# Nanobody substitutions against a damselfish interleukin

The target is an interleukin from Pomacentridae, or possibly one domain of it: MEHFIRIAFWIFTLSGSLQAKSLSVMSDFRISLMRDYVECPNSTFYTPENVLDKCITTAVDCVMKELHGTANEECTDREGYINQALDAIDKIRKGGKMDKDHGLTDTDCACEKWRQTSFSEFLNKTNDLLEKINSN

The starting nanobody, numbered sequentially like the target: QVKLEESGGGLVQAGGSLRLSCAASGSIDRIIEMGWFRQAPGKEREFVADIFWKTGYTYYADSVKGRFTIYRDNYKNTVYLQMNSLKPEDTAVYYCNARLKGEVNHYWGQGTQVTVSS

Structure prediction before any mutation:
Amino acid sequence: MEHFIRIAFWIFTLSGSLQAKSLSVMSDFRISLMRDYVECPNSTFYTPENVLDKCITTAVDCVMKELHGTANEECTDREGYINQALDAIDKIRKGGKMDKDHGLTDTDCACEKWRQTSFSEFLNKTNDLLEKINSN
Amino acid sequence: QVKLEESGGGLVQAGGSLRLSCAASGSIDRIIEMGWFRQAPGKEREFVADIFWKTGYTYYADSVKGRFTIYRDNYKNTVYLQMNSLKPEDTAVYYCNARLKGEVNHYWGQGTQVTVSS
């Protein structure tokens, strides 16, 4: 199973457009691992949703801050899937598809302005955000 | 359930340095992150820097990267903001901020003034 997944990713790394699709598939996989194996029964998370284009960079940073903070402090994660997801999301962030001018300093996009949700809903909305980034 | 006390603000020439301190007291065992925000006259409060307790990971606003460093003292419940290569646009009231486990609301200090003259 894992060897075939790795082979598929190697095939996709030979093209820029296929490389972008490989990053989306890798991020979806990391989100699903957290959904299945990370337990956060009593925690709430600032959850970017319906994110405007000017807020994409800040929203991604907000997701990463919630994973570094609340998720790492309050969730049970025996296999380290939170940090694996952080690594994957950071690669998307550094891939140059996001507008750096609208980072953490844009007050309209401040992390504290998003509603707080369960971990499951947070993961679903994070997946939506990453799909929006990759469709551009 | 925490109190935050900032210090270290003041007047400095452009190109100079300051170190801000934020001492936390109260339910300090529940802190998951601490950081700094700033507010210039007529502007909204903006993020500056953040540090996470468990991972040690730090975040910076793009406008301060390479010039500002956030760090904590392992033996004190104190977070520092070392501000180097200061510019007039760094002039603001700087607020310390903390987030605690299981709490919705963030805790804020009273602020410390930083003024950078040209």

All structures and binding effects here come from computation, not experiment.

## CDR2 and the target helix

What happens when the starting binder's Phe52, in CDR2, is replaced in Phe52Tyr?

Result: Computed binding goes up sharply. Phenylalanine packs against the target's Lys65, His68 and Gly69. Tyrosine hydrogen-bonds to target Lys65 and Thr70 and rests on Gly69, Thr70 and Glu73. The added hydroxyl probably suits this polar helical surface, although the whole pose also shifts. This variant becomes the reference, the design to beat.

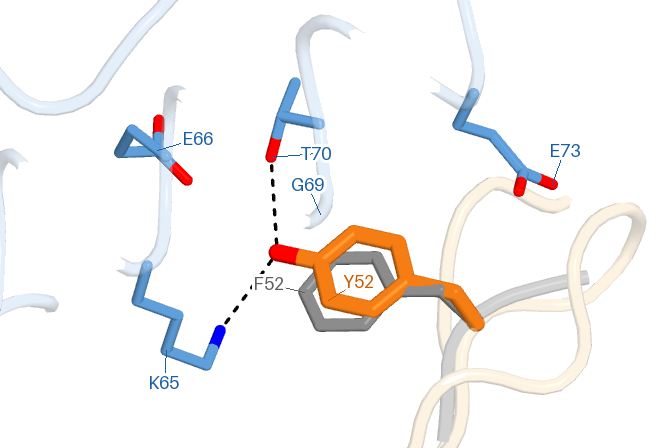
Phe52Tyr, with the old binder overlaid on the new pose: old side chain gray, new one orange, and target residues, including Lys65 and Thr70, blue. Throughout, dashed lines are the polar contacts of just the one model drawn; the description keeps to bonds found in a majority of the models.

How does Tyr52Gln compare?

Result: It comes out far behind in the prediction. No reliable binding arrangement emerges. Glutamine can form hydrogen bonds but has no ring to lay against target Gly69, so polarity alone appears insufficient.

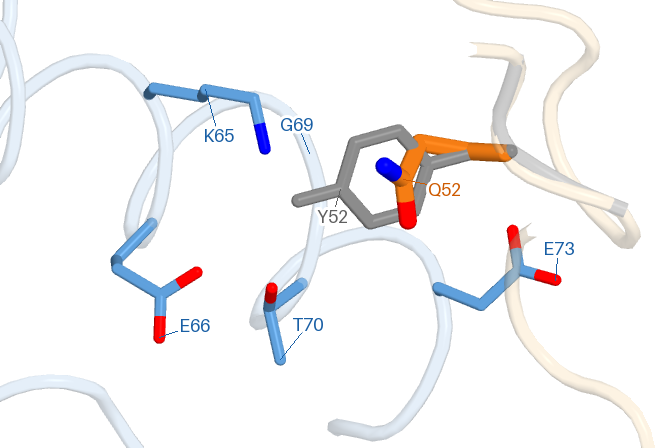
Tyr52Gln overlaid on the reference pose, near target Lys65, Gly69 and Thr70.

What about Tyr52Met together with Tyr59Ile, also in CDR2?

Result: The predicted loss is large, and the binder's placement becomes uncertain. Tyr59 had packed against target Lys65 and Gly69 and hydrogen-bonded to His68 and the Gly69 backbone. Both replacements lack a ring and a hydroxyl, and either could be responsible.

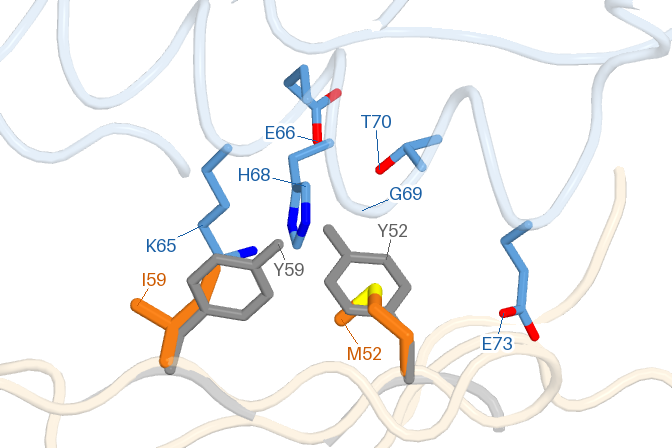
Tyr52Met and Tyr59Ile overlaid on the reference pose, near target Lys65, His68 and Gly69.

What does Tyr52Asn do?

Result: The variant is much less likely to bind, by the model, and finds no dependable pose. Like glutamine, this shorter amide probably cannot combine tyrosine's packing with its reach to target Lys65 and Thr70.

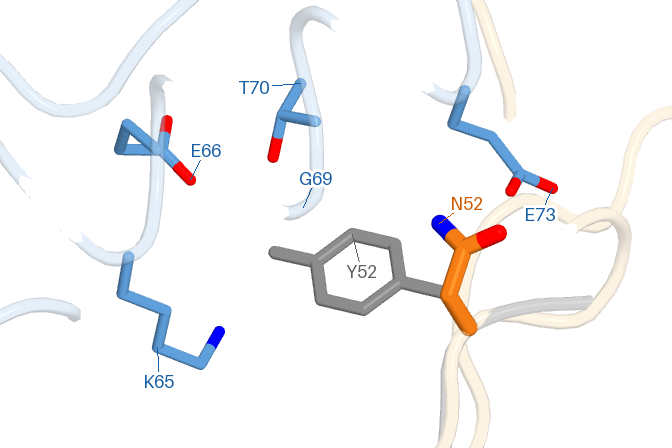
Tyr52Asn overlaid on the reference pose, beside target Lys65 and Thr70.

What follows from pairing Ile32Leu in CDR1 with Tyr57Trp in CDR2?

Result: The pair brings a predicted gain. Isoleucine touches target Glu74, while leucine also covers Thr70 and Glu73. Tyr57 lies against target His68 and Asn72, whereas tryptophan spans Lys65, His68 and Gly69 and hydrogen-bonds to His68. Broader coverage of the helix may outweigh the two hydrogen bonds that binder Tyr59 loses, though neither substitution can take sole credit. Both enter the reference.

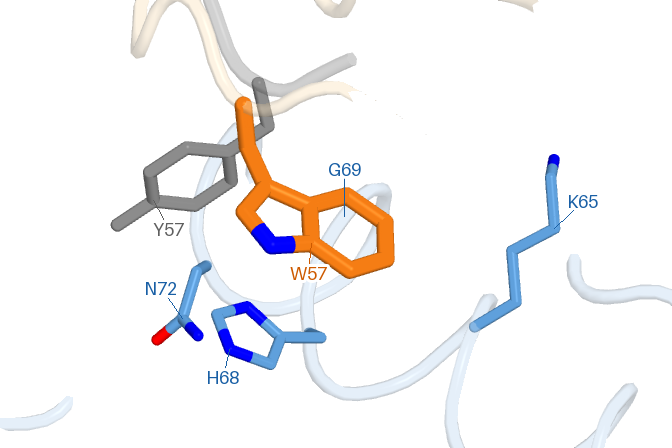
Tyr57Trp with target Lys65, His68, Gly69 and Asn72.

How does Thr55Lys fare in CDR2?

Result: Computed binding goes down. Both residues pack against target Glu73 and bond to it through their backbone, but threonine's side-chain hydrogen bond disappears, and lysine forms no salt bridge in exchange. Binder Trp57 also loses its bond to target His68. A short, well-placed hydroxyl seems more useful here than an opposite charge.

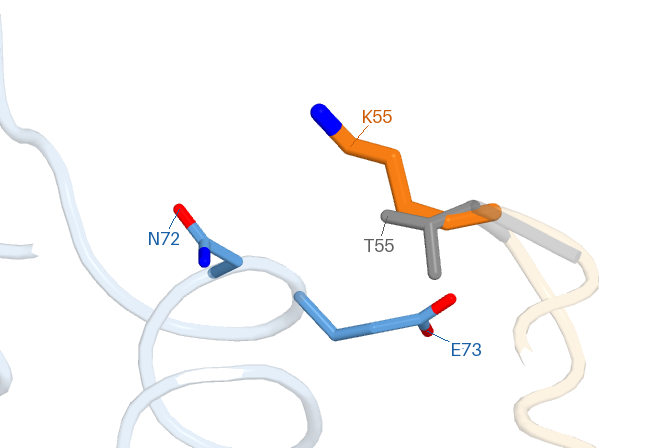
Thr55Lys beside target Asn72 and Glu73.

## CDR3 and the neighboring loops

What is the effect of Trp53Val in CDR2 with Arg99Lys in CDR3?

Result: The prediction is essentially level. Trp53 only grazes target Glu73, and valine bonds to it through the backbone. Arg99 forms a salt bridge with target Glu66, packs against Tyr46, and hydrogen-bonds to Thr70 and the Thr44 backbone. Lysine instead bonds to target Thr44 and Gln116. Another positive residue may be acceptable, or the two effects may cancel. The reference is unchanged.

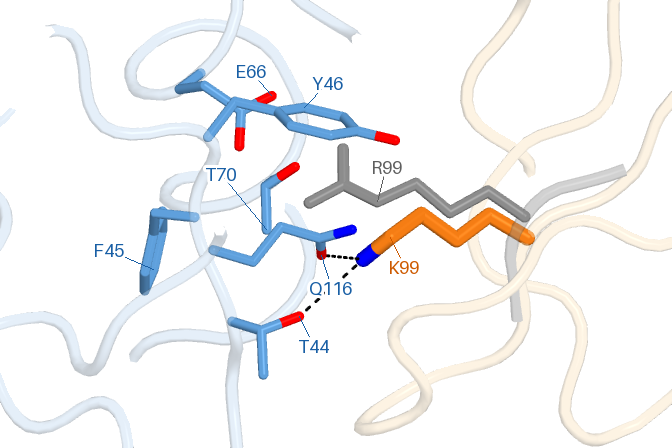
Arg99Lys among target Thr44, Tyr46, Glu66, Thr70 and Gln116.

How do Leu32Trp and Arg99Phe fare together?

Result: They fall far behind in the prediction, with no settled pose. Tryptophan may crowd leucine's place against target Thr70, Glu73 and Glu74, while phenylalanine cannot supply arginine's charge or hydrogen bonds. Their contributions cannot be separated.

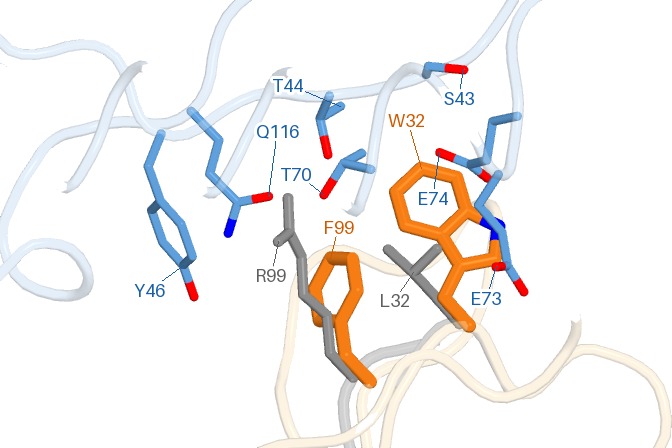
Arg99Phe and Leu32Trp overlaid on the reference pose, near target Tyr46, Thr70 and Glu74.

What does Glu33Ser do in CDR1?

Result: The binder is more likely to bind, by the model. Glutamate forms a salt bridge with target Lys65 but also sits near the negative Glu66. Serine makes no lasting contact. Relief from repulsion plausibly outweighs the lost bridge, especially as binder Asp50 also pairs with that lysine. Ser33 joins the reference.

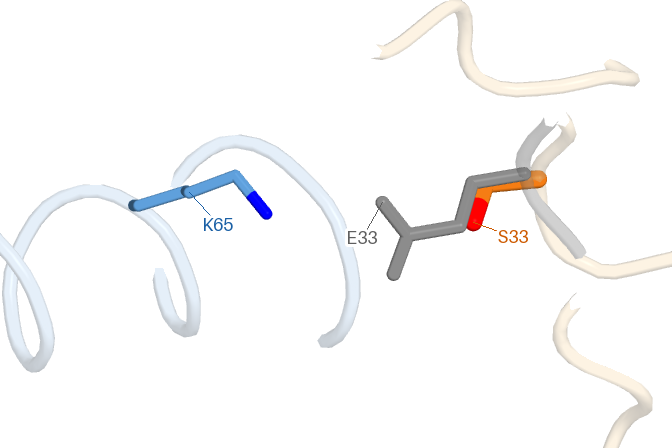
Glu33Ser near target Lys65.

What happens with Arg99Met?

Result: Computed binding drops steeply, and no trustworthy pose remains. Methionine is long and flexible but cannot reproduce arginine's salt bridge to target Glu66 or its bonds to Thr44 and Thr70. This suggests that the charged, hydrogen-bonding tip matters.

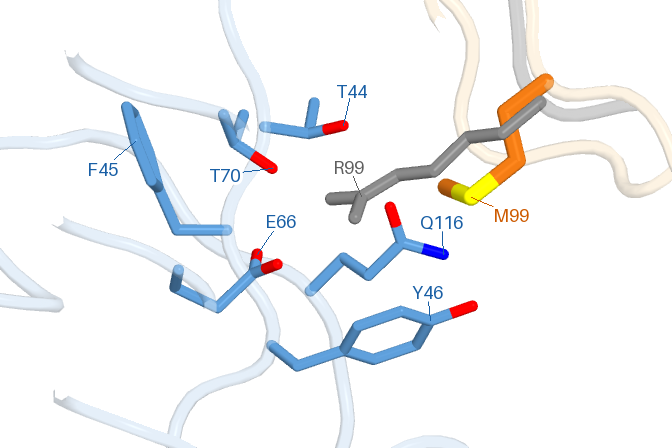
Arg99Met overlaid on the reference pose, near target Thr44, Glu66 and Thr70.

How does Gly102Leu affect CDR3?

Result: There is a predicted loss. Glycine only brushes target Asn42, Thr44 and Glu74, while leucine packs against Asn42. That added contact does not explain the decline. Perhaps the loop benefits from glycine's backbone freedom.

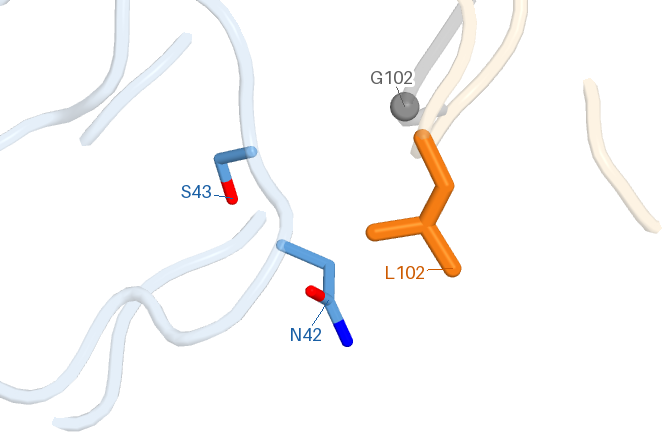
Gly102Leu beside target Asn42 and Ser43.

And Lys101Ala, one position earlier?

Result: Computed binding holds about steady. Lysine leans on target Glu74 without a salt bridge, and alanine scarcely reaches Glu74 or Asn42. The contact appears dispensable, but with nothing gained the reference keeps Lys101.

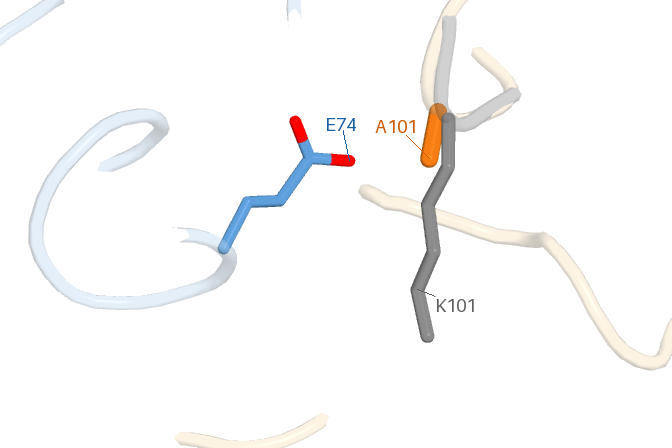
Lys101Ala near target Glu74.

## Contacts along the target's Lys65 to Glu74

What comes of Tyr52Ala combined with Lys54Asn in CDR2?

Result: The pair is far less likely to bind, by the model, which cannot place it reliably. Alanine removes the ring over target Gly69 and the hydroxyl bonded to Lys65. Asparagine shortens a residue that packs against and hydrogen-bonds to target Glu73. The earlier variants make position 52 the likelier cause, but Lys54Asn is not isolated.

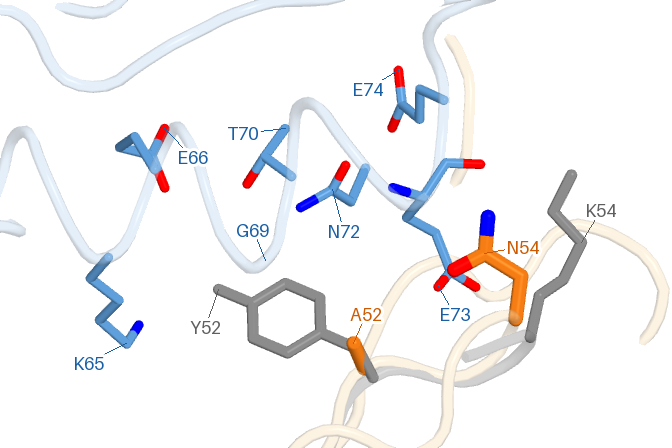
Tyr52Ala and Lys54Asn overlaid on the reference pose, near target Lys65, Gly69 and Glu73.

How does Leu32Val compare?

Result: It comes out about even in the prediction. Valine retains leucine's packing on target Glu73 and Glu74 but leaves Thr70, which binder Tyr52 now touches. Either of these aliphatic side chains seems adequate, and Leu32 stays.

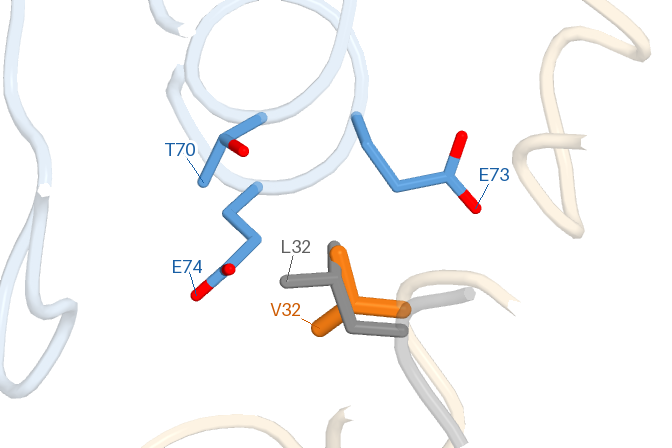
Leu32Val beside target Thr70, Glu73 and Glu74.

What do Thr55Ile and Tyr59Trp do together?

Result: A large predicted loss follows. Isoleucine extends packing to target Gly69 and Asn72 but, like lysine before it, loses the side-chain bond to Glu73. Tryptophan packs on target Lys65 as tyrosine does, while binder Phe47 loses contact with that lysine and binder Arg99 comes near its like charge. The missing hydroxyl at 55 may contribute, but either substitution could drive the decline.

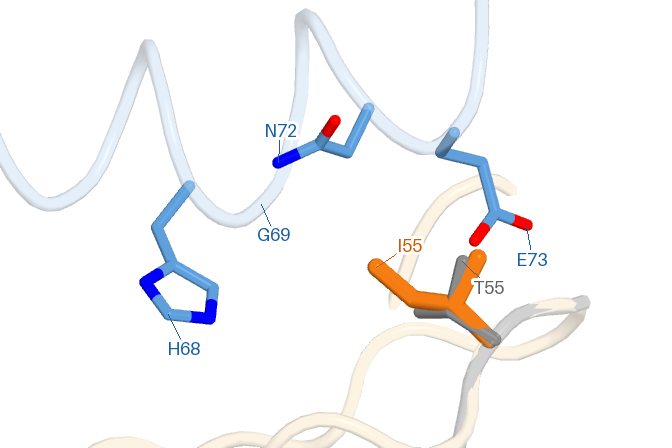
Thr55Ile with target His68, Gly69, Asn72 and Glu73.

What does Arg99Tyr do?

Result: Computed binding goes down sharply. The binder adopts a different pose, with tyrosine against target Lys65 and hydrogen-bonded to Glu112. Arginine's links to target Thr44, Tyr46, Glu66 and Thr70 are gone. As with methionine, a neutral residue seems unable to anchor this region.

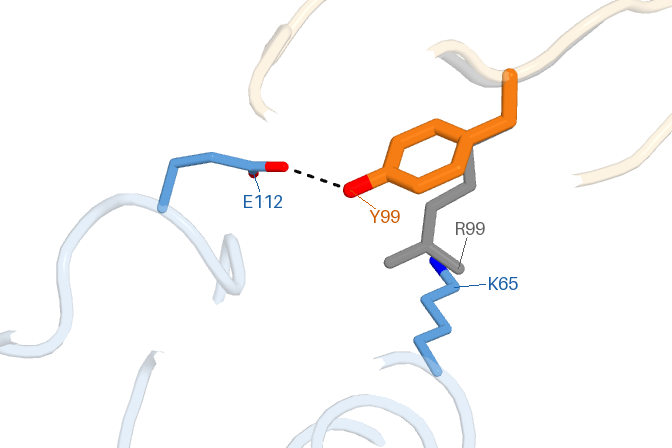
Arg99Tyr with target Lys65 and Glu112, the old binder overlaid on the new pose.

How does Tyr59Arg fare?

Result: The variant lands well behind in the prediction, by a wide margin and without a convincing pose. Tyrosine packs against target Lys65. Arginine would replace that ring with a positive charge beside another, a plausible source of repulsion.

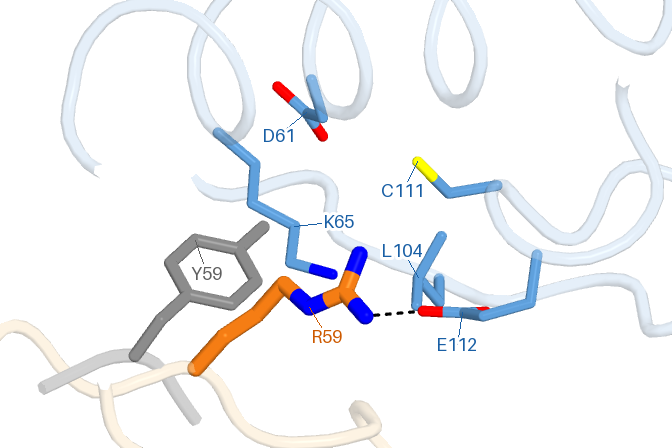
Tyr59Arg overlaid on the reference pose, near target Asp61, Lys65 and Glu112.

What happens when Asp50Gly in CDR2 accompanies Gly102Leu?

Result: The predicted loss is large. Glycine gives up aspartate's packing and salt bridge with target Lys65, and binder Phe47 also loses that lysine. Leu102 touches target Asn42 and Ser43. Since Gly102Leu alone costs less, removing Asp50 probably adds to the damage, despite a new salt bridge between binder Lys101 and target Glu74.

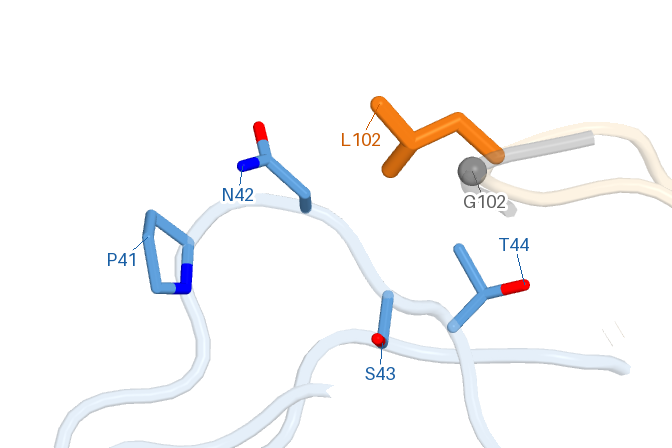
Gly102Leu near target Pro41, Asn42, Ser43 and Thr44.

## The whole interface

The best design carries Ile32Leu, Glu33Ser, Phe52Tyr and Tyr57Trp. It comes out far ahead of the start in the prediction, with a confidently modelled interface.

Its sequence is: QVKLEESGGGLVQAGGSLRLSCAASGSIDRILSMGWFRQAPGKEREFVADIYWKTGWTYYADSVKGRFTIYRDNYKNTVYLQMNSLKPEDTAVYYCNARLKGEVNHYWGQGTQVTVSS

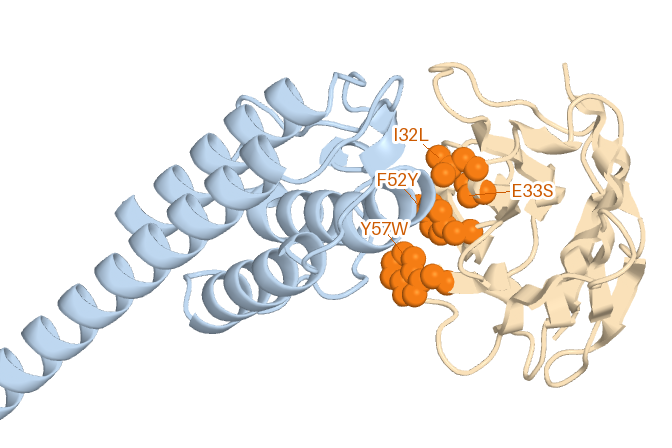
The final complex, target pale blue and binder pale orange, with side chains that differ from the start as orange spheres.

The predictions favor a binder that covers the target's helical surface from Lys65 to Glu74 with rings and well-placed polar groups. Binder position 52 prefers tyrosine, packed over target Gly69 and bonded to Lys65. Binder Asp50 balances that lysine's charge, while Tyr59 and Trp57 pack against it, although the support for Trp57 comes from a paired substitution.

Binder position 99 favors a positive, hydrogen-bonding side chain, with arginine linking target Glu66 and Thr70 to the Thr44 and Tyr46 loop. Position 55 appears to want threonine's hydroxyl for target Glu73. Leucine or valine suits position 32, small neutral serine suits 33, and glycine suits 102, while 101 tolerates alanine.

The predictions argue against losing the ring at binder position 52, neutralizing 99, or adding bulk at 102. They also disfavor a positive charge at 59, beside target Lys65, and a negative one at 33, near target Glu66, even when it brings a salt bridge.